Side-chain changes in a minibinder against a MerR family transcriptional regulator

The target was a MerR family transcriptional regulator, or possibly one domain of it.

Target sequence: MNMLPATLATLRRPRLLVRAARFGLADYRRDRDLVRLTQGHMPGNARTVLSWLIEQEERMEETRKSGDAGYSIARHVELLIALIAEARLICEIDSQRSAG

Starting binder sequence: SEEAKDEEKQYKEALKALKKSLNEPVSPQGLHRRAYIILLGAPDKEKGAEELAEVLKKMDPKIAKKIIKFLKKAAEKSEEFKKLFEILEKKLN

Modelled complex:
């Protein structure tokens, strides 16, 4: 079992970003949003996708904290939406395995 | 507080980016996320909704309709966001 849901629960990000991301989950579509985020190079493995999202989100957070001109709040929110959605998917898959 | 200053900074940056997008072809997905930040992060919710409404009125109407539709969907799932969306609706009329 990966620890991703607990990791997300301890993620320390500004409340505004987290609230915006949670509202954005209502319109998350994997075939549109994740493809856009990966620039069309979407990995086939859900855990690989999640690891990539974690890395990208961490890099964006460091950009935010440093005040770097490359920071984009819209992209940060998109990364958080995808991260939360993909983590939930992995939890569902793991639950089905345990039940099966 | 530091959190309130950060939220106001993010609100201002989102509003600036949204205004800049009036001169560039962009997808609605990035735009409605900035709309969330504006509504949620504004220190004065009435003024934030007014600023957002002014930008939406200047947009391509097809793009603005898609953003408003998405905000309405989010409002259906959150009472907090529904109150903010209602303020926005008054400013759009």

All structures and outcomes described here were predicted computationally, and none was tested by experiment.

1. The starting design served as the first template, the best design so far on which a candidate was built. Binder phenylalanine 81, which lay against target Phe23 from helix 5, was changed to tyrosine. Following this change, the binder was predicted to bind as tightly as the template, which was kept. The candidate could not be placed reliably on the target, so the role of the added hydroxyl remained unknown.

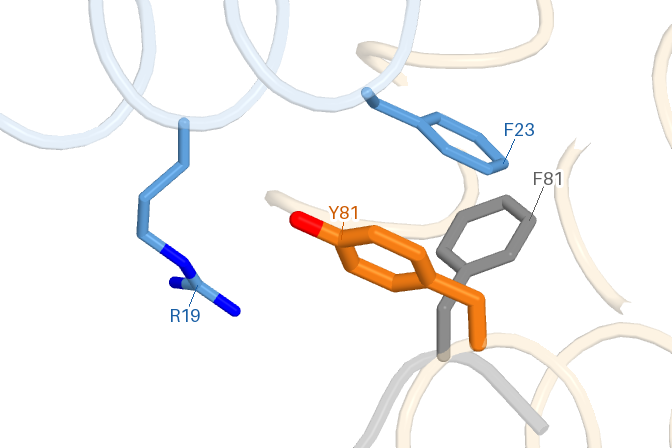
Binder phenylalanine 81 (gray) to tyrosine (orange), with target Arg19 and Phe23 in blue. Throughout, dashed lines are the polar contacts of just the one model drawn; the discussion ignores those that don't recur across predictions.

2. Binder serine 78, a loop residue that also touched target Phe23, was changed to lysine. Predicted affinity stood below that of the template, and serine stayed. No dependable binding geometry emerged, but a long, charged side chain may have fitted poorly where a small one had met the aromatic ring.

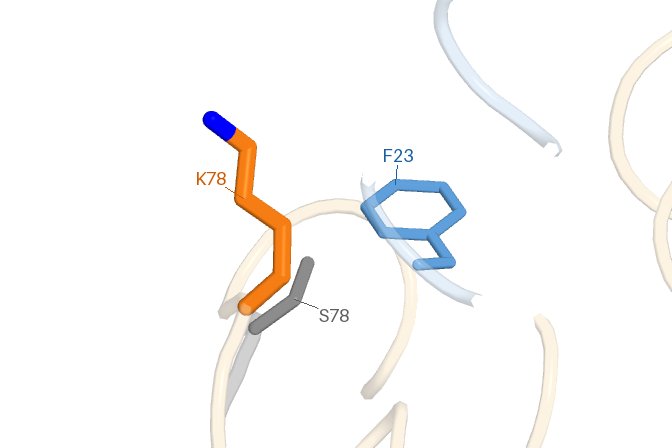
Binder serine 78 to lysine, with target Phe23.

3. In binder helix 4, alanine 74, which only grazed target Phe23, was changed to valine. In the prediction, this candidate seemed to bind about as strongly as the template, and it was not adopted. Valine likewise made only marginal contact, suggesting that its extra carbons added little. Elsewhere, binder Ile37 reached target Val77, while binder Tyr36 lost target Phe23.

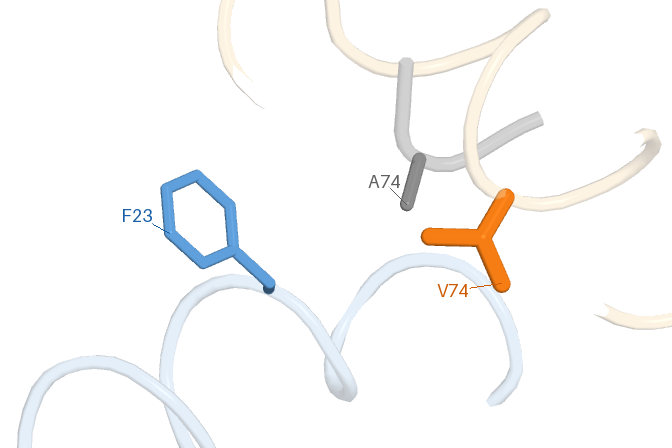
Binder alanine 74 to valine, with target Phe23.

4. In binder helix 2, tyrosine 36, which rested on target Phe23 and Gly24, was changed to isoleucine. Set against the template, the candidate showed superior computed binding and became the new template. Ile36 packed against target Ala20 and Phe23, although binder Lys77 lost its contact with target Ala26. A compact, branched hydrocarbon probably fitted this nonpolar stretch of target helix better than the long phenolic side chain had.

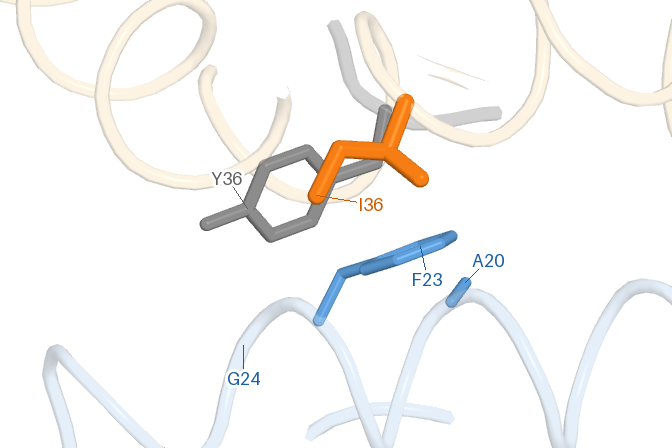
Binder tyrosine 36 to isoleucine, with target Ala20, Phe23 and Gly24.

5. Binder glutamine 29, in helix 2 against target Arg32, was changed to arginine. Afterward, the modelled binder held on about as tightly as the template did, and glutamine was retained. Arg29 still touched target Arg32 and formed a salt bridge with target Asp33, and binder Lys77 regained target Ala26. However, the new positive charge sat close to target Arg32 and Arg36, so repulsion may have cancelled the attraction.

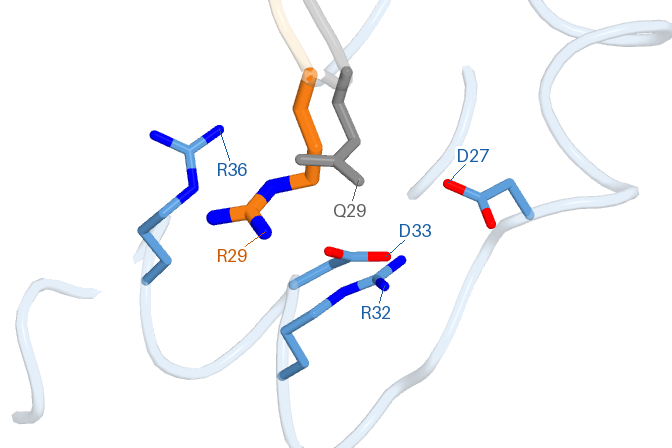
Binder glutamine 29 to arginine, with target Arg32, Asp33 and Arg36.

6. This candidate changed binder leucine 40 to aspartate and phenylalanine 81 to glycine. Leu40, in helix 2, had nestled among target Leu16, Arg19, Ala20 and Phe23, and Phe81 had met the same Phe23. Following these changes, the binder was predicted to bind far less tightly than the template and was set aside. Its placement was uncertain. Putting a charge into a largely nonpolar patch and removing an aromatic ring could both have hurt, but their effects were not separated.

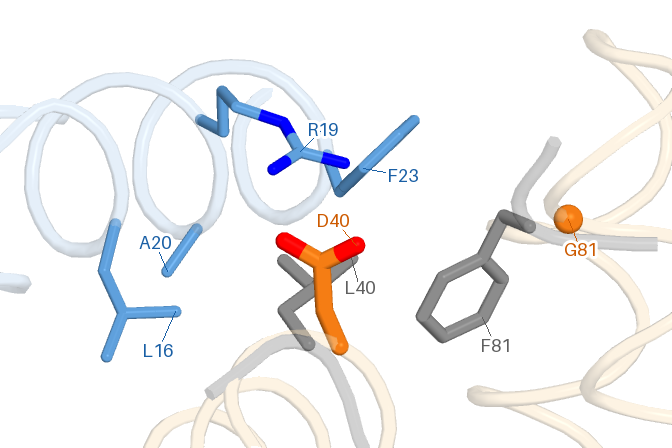
Binder leucine 40 to aspartate and phenylalanine 81 to glycine, laid onto the template's pose, with target Leu16, Arg19, Ala20 and Phe23.

7. Binder glutamine 29, the neighbor of target Arg32, was changed to tyrosine. Computed affinity stood level with that of the template, which remained in place. Tyr29 lay along target Arg32 and hydrogen-bonded to it. Such a bond may have gained little because it merely replaced bonds to water.

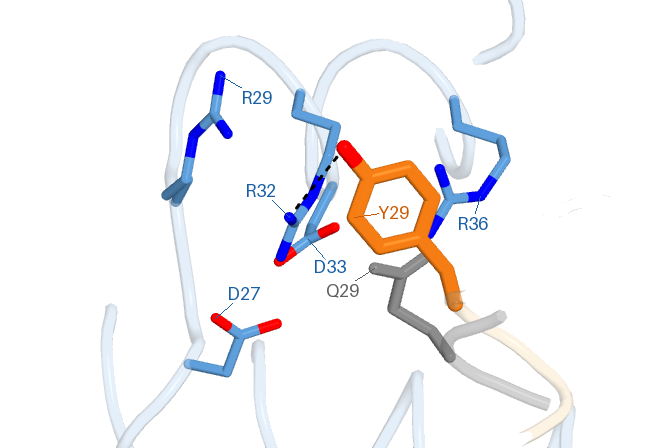
Binder glutamine 29 to tyrosine, with target Arg32, Asp33 and Arg36.

8. In binder helix 4, phenylalanine 70, which contacted target Gly24 and Asp27, was changed to tyrosine. The modelled candidate seemed to bind about as strongly as the template and was not carried forward. Tyr70 kept only the Asp27 contact, and binder Lys73 reached target Ala26. Binder Arg33 escaped the like charge of target Arg36 but lost its packing against target Glu78. Exchanging one large ring for another apparently left the balance unchanged.

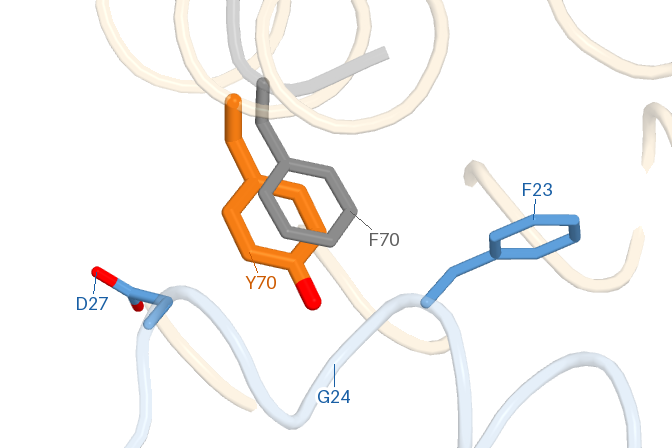
Binder phenylalanine 70 to tyrosine, with target Phe23, Gly24 and Asp27.

9. This candidate changed binder glutamine 10 to serine and glutamate 80 to alanine. Gln10, in helix 1, had touched target Leu16 and Ile73, while Glu80, in helix 5, had formed a salt bridge with target Arg19. Compared with the template, its predicted binding was inferior, and neither change was kept. No trustworthy arrangement of the complex was obtained. Reduced packing from the shorter serine, loss of the charge pair, or both could have been responsible.

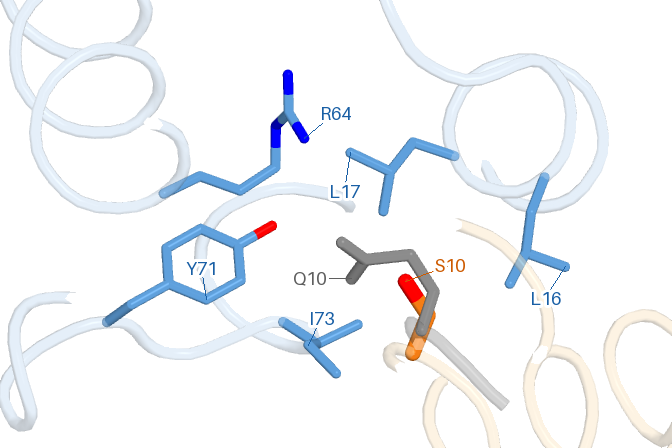
Binder glutamine 10 to serine, with target Leu16, Leu17 and Ile73.

10. Binder phenylalanine 70, lying against target Gly24 and Asp27, was changed to alanine. After this change, the binder was predicted to hold on far more tightly than the template did, and it became the template. Ala70 still touched target Asp27, and binder Lys73 now packed against that aspartate and formed a salt bridge with it. Binder Arg33 also no longer sat near target Arg36. Neither phenylalanine nor tyrosine at position 70 had given this bridge, so removing the ring probably made room for the charges to pair.

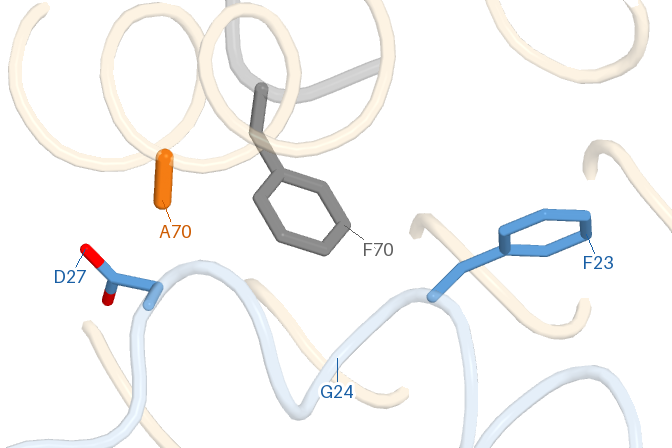
Binder phenylalanine 70 to alanine, with target Phe23, Gly24 and Asp27.

11. In binder helix 1, aspartate 6, which just brushed target Pro14, was changed to glutamate. The resulting binder was expected to bind as tightly as the template, so aspartate stayed. The longer Glu6 formed a salt bridge with target Arg64, but the cost of ordering two flexible, well-hydrated side chains may have offset it.

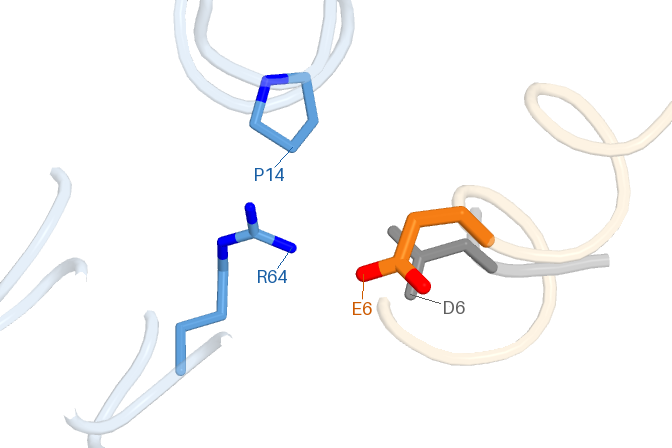
Binder aspartate 6 to glutamate, with target Pro14 and Arg64.

12. Binder glutamine 10, in contact with target Leu16 and Ile73, was changed to valine. Predicted affinity stood level with that of the template, which was retained. Val10 packed against target Pro14, Leu16 and Leu17 but not Ile73. Binder Glu7 gained packing against target Arg15 and hydrogen bonds to the target backbone at Arg15 and Leu16, while binder Glu3 lost its bond to the Arg15 backbone. One set of contacts seemed to have replaced another of similar worth.

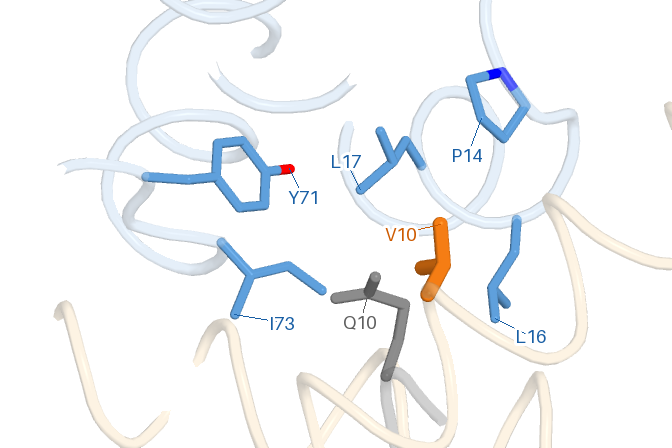
Binder glutamine 10 to valine, with target Pro14, Leu16, Leu17 and Ile73.

13. Binder isoleucine 36, seated on target Ala20 and Phe23, was changed to arginine. In the prediction, this candidate seemed to bind far less strongly than the template, and it was dropped. Its contacts could not be assigned with confidence. Taken with the tyrosine comparison, the result suggested that this site preferred a compact hydrophobic group to a long polar or charged one.

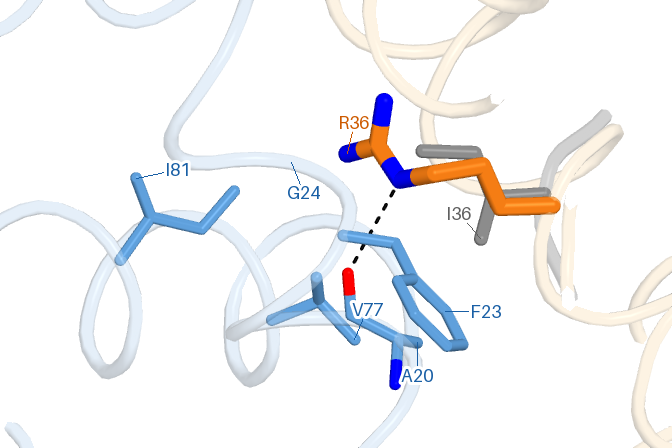
Binder isoleucine 36 to arginine, with target Ala20, Phe23, Gly24, Val77 and Ile81.

14. This candidate changed binder isoleucine 37 to valine and alanine 74 to glutamate. In the template, Ile37 of helix 2 touched target Ile73, and binder Ala74 now rested on target Phe23. Set against that template, the candidate showed far inferior computed binding and was discarded. Val37 touched target Leu16 and Ile73, and Glu74 lay against target Phe23. Binder Lys73 lost its packing and salt bridge with target Asp27, and binder Glu3 lost its bond to the backbone of target Arg15. A carboxylate beside the aromatic ring may have been costly and may have diverted Lys73, although a contribution from valine could not be excluded.

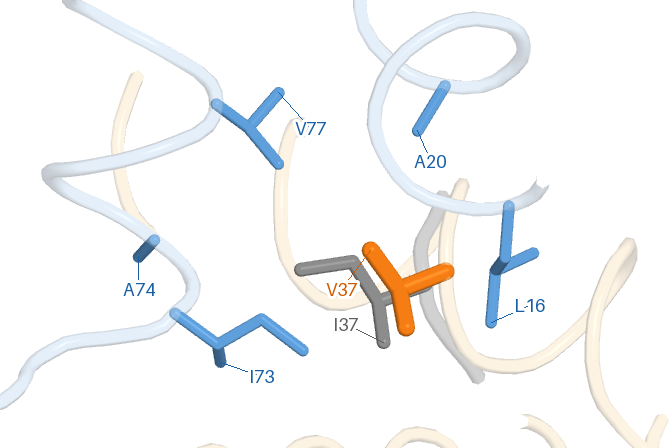
Binder isoleucine 37 to valine, with target Leu16, Ala20, Ile73 and Val77.

15. In binder helix 2, glycine 30 was changed to serine and arginine 34 to leucine. Gly30 had scarcely reached target Ala74, whereas Arg34 had packed against it. After these changes, the modelled binder held on more tightly than the template did, and both were carried forward. Ser30 hydrogen-bonded to target Glu78 through its backbone and side chain, and Leu34 kept the contact with target Ala74. Binder Gln10 gained target Leu17 and binder Glu13 gained target Tyr71 and Ile73, while binder Glu3 lost its bond to the backbone of target Arg15. A hydroxyl facing a carboxylate and a hydrocarbon facing alanine were both plausible benefits, but neither was tested alone.

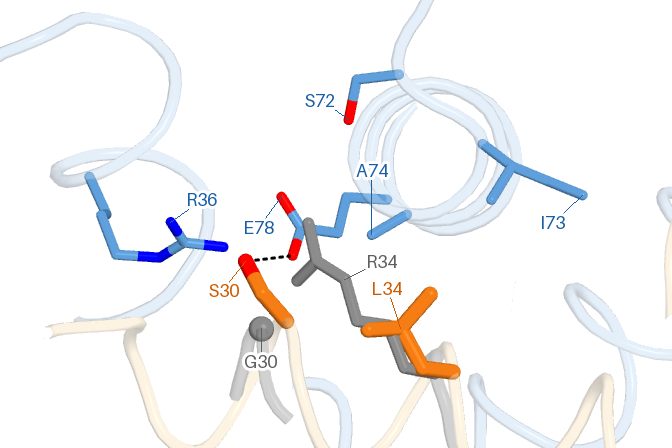
Binder glycine 30 to serine and arginine 34 to leucine, with target Ile73, Ala74 and Glu78.

16. Binder phenylalanine 81, still against target Phe23, was changed to tryptophan. Following this change, the binder was predicted to bind as tightly as the template, and phenylalanine stayed. Trp81 met the same target residue. Since tyrosine had also been neutral, any of these three aromatic side chains appeared adequate.

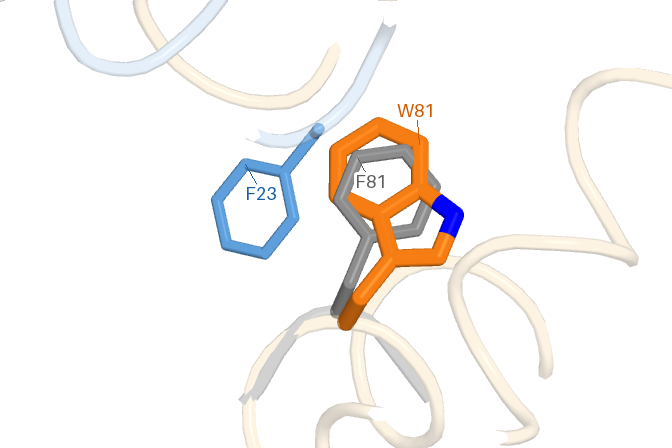
Binder phenylalanine 81 to tryptophan, with target Phe23.

17. In binder helix 1, glutamate 3, which formed a salt bridge with target Arg15, was changed to leucine. Computed affinity stood level with that of the template, and the change was not kept. Leu3 packed against the same arginine, so nonpolar contact may have compensated for the lost charge pair.

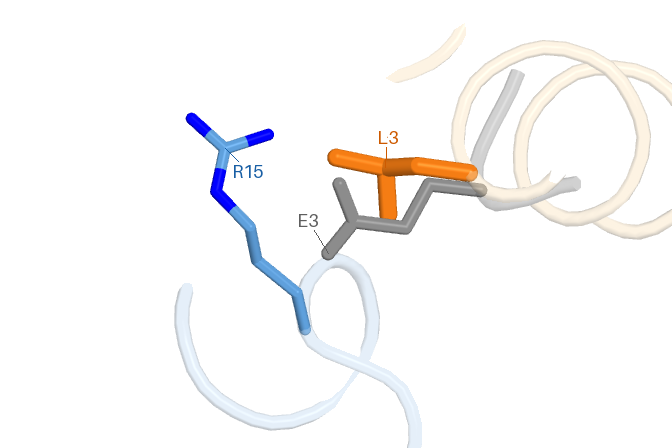
Binder glutamate 3 to leucine, with target Arg15.

The best design overall was candidate 15, which was predicted to bind far better than the start and had a confidently modelled interface. It carried tyrosine 36 to isoleucine, phenylalanine 70 to alanine, glycine 30 to serine and arginine 34 to leucine.

Final binder sequence: SEEAKDEEKQYKEALKALKKSLNEPVSPQSLHRLAIIILLGAPDKEKGAEELAEVLKKMDPKIAKKIIKALKKAAEKSEEFKKLFEILEKKLN

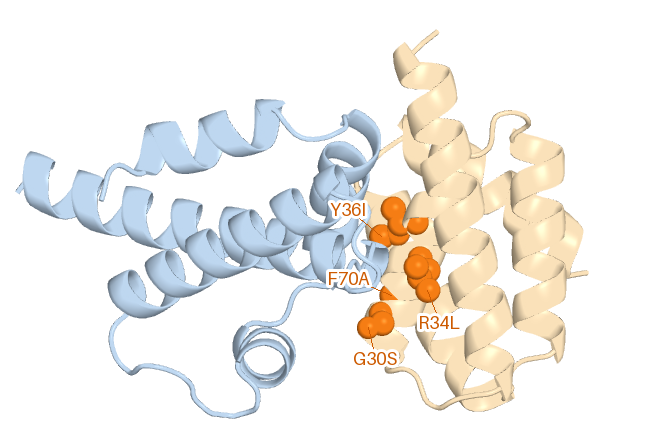
The final complex, with the target in pale blue, the binder in pale orange and side chains that differ from the start as orange spheres.

The predictions favored a binder that covered the target's nonpolar surface at Leu16, Ala20, Phe23, Ile73 and Val77 with aliphatic side chains, supplied by Ile36, Ile37 and Leu40 of binder helix 2. Around target Phe23, they were consistent with small, uncharged residues at binder positions 74 and 78 and an aromatic ring at 81. They strongly favored alanine over a ring at binder position 70, probably because it let binder Lys73 pair with target Asp27. They also favored binder Ser30 and Leu34 together, facing target Glu78 and Ala74 respectively. Further salt bridges in the final model joined binder Arg33 to target Asp27 and Asp33, and binder Glu80 to target Arg19.

The predictions disfavored new charges around target Phe23, as seen with single changes at binder positions 36 and 78 and suggested by paired changes involving 40 and 74. They also disfavored shortening binder Gln10 and Glu80 together. The single changes tried at binder positions 3, 6, 10 and 29 altered contacts without altering predicted affinity, so an added salt bridge or hydrogen bond was not in itself a sign of a better design.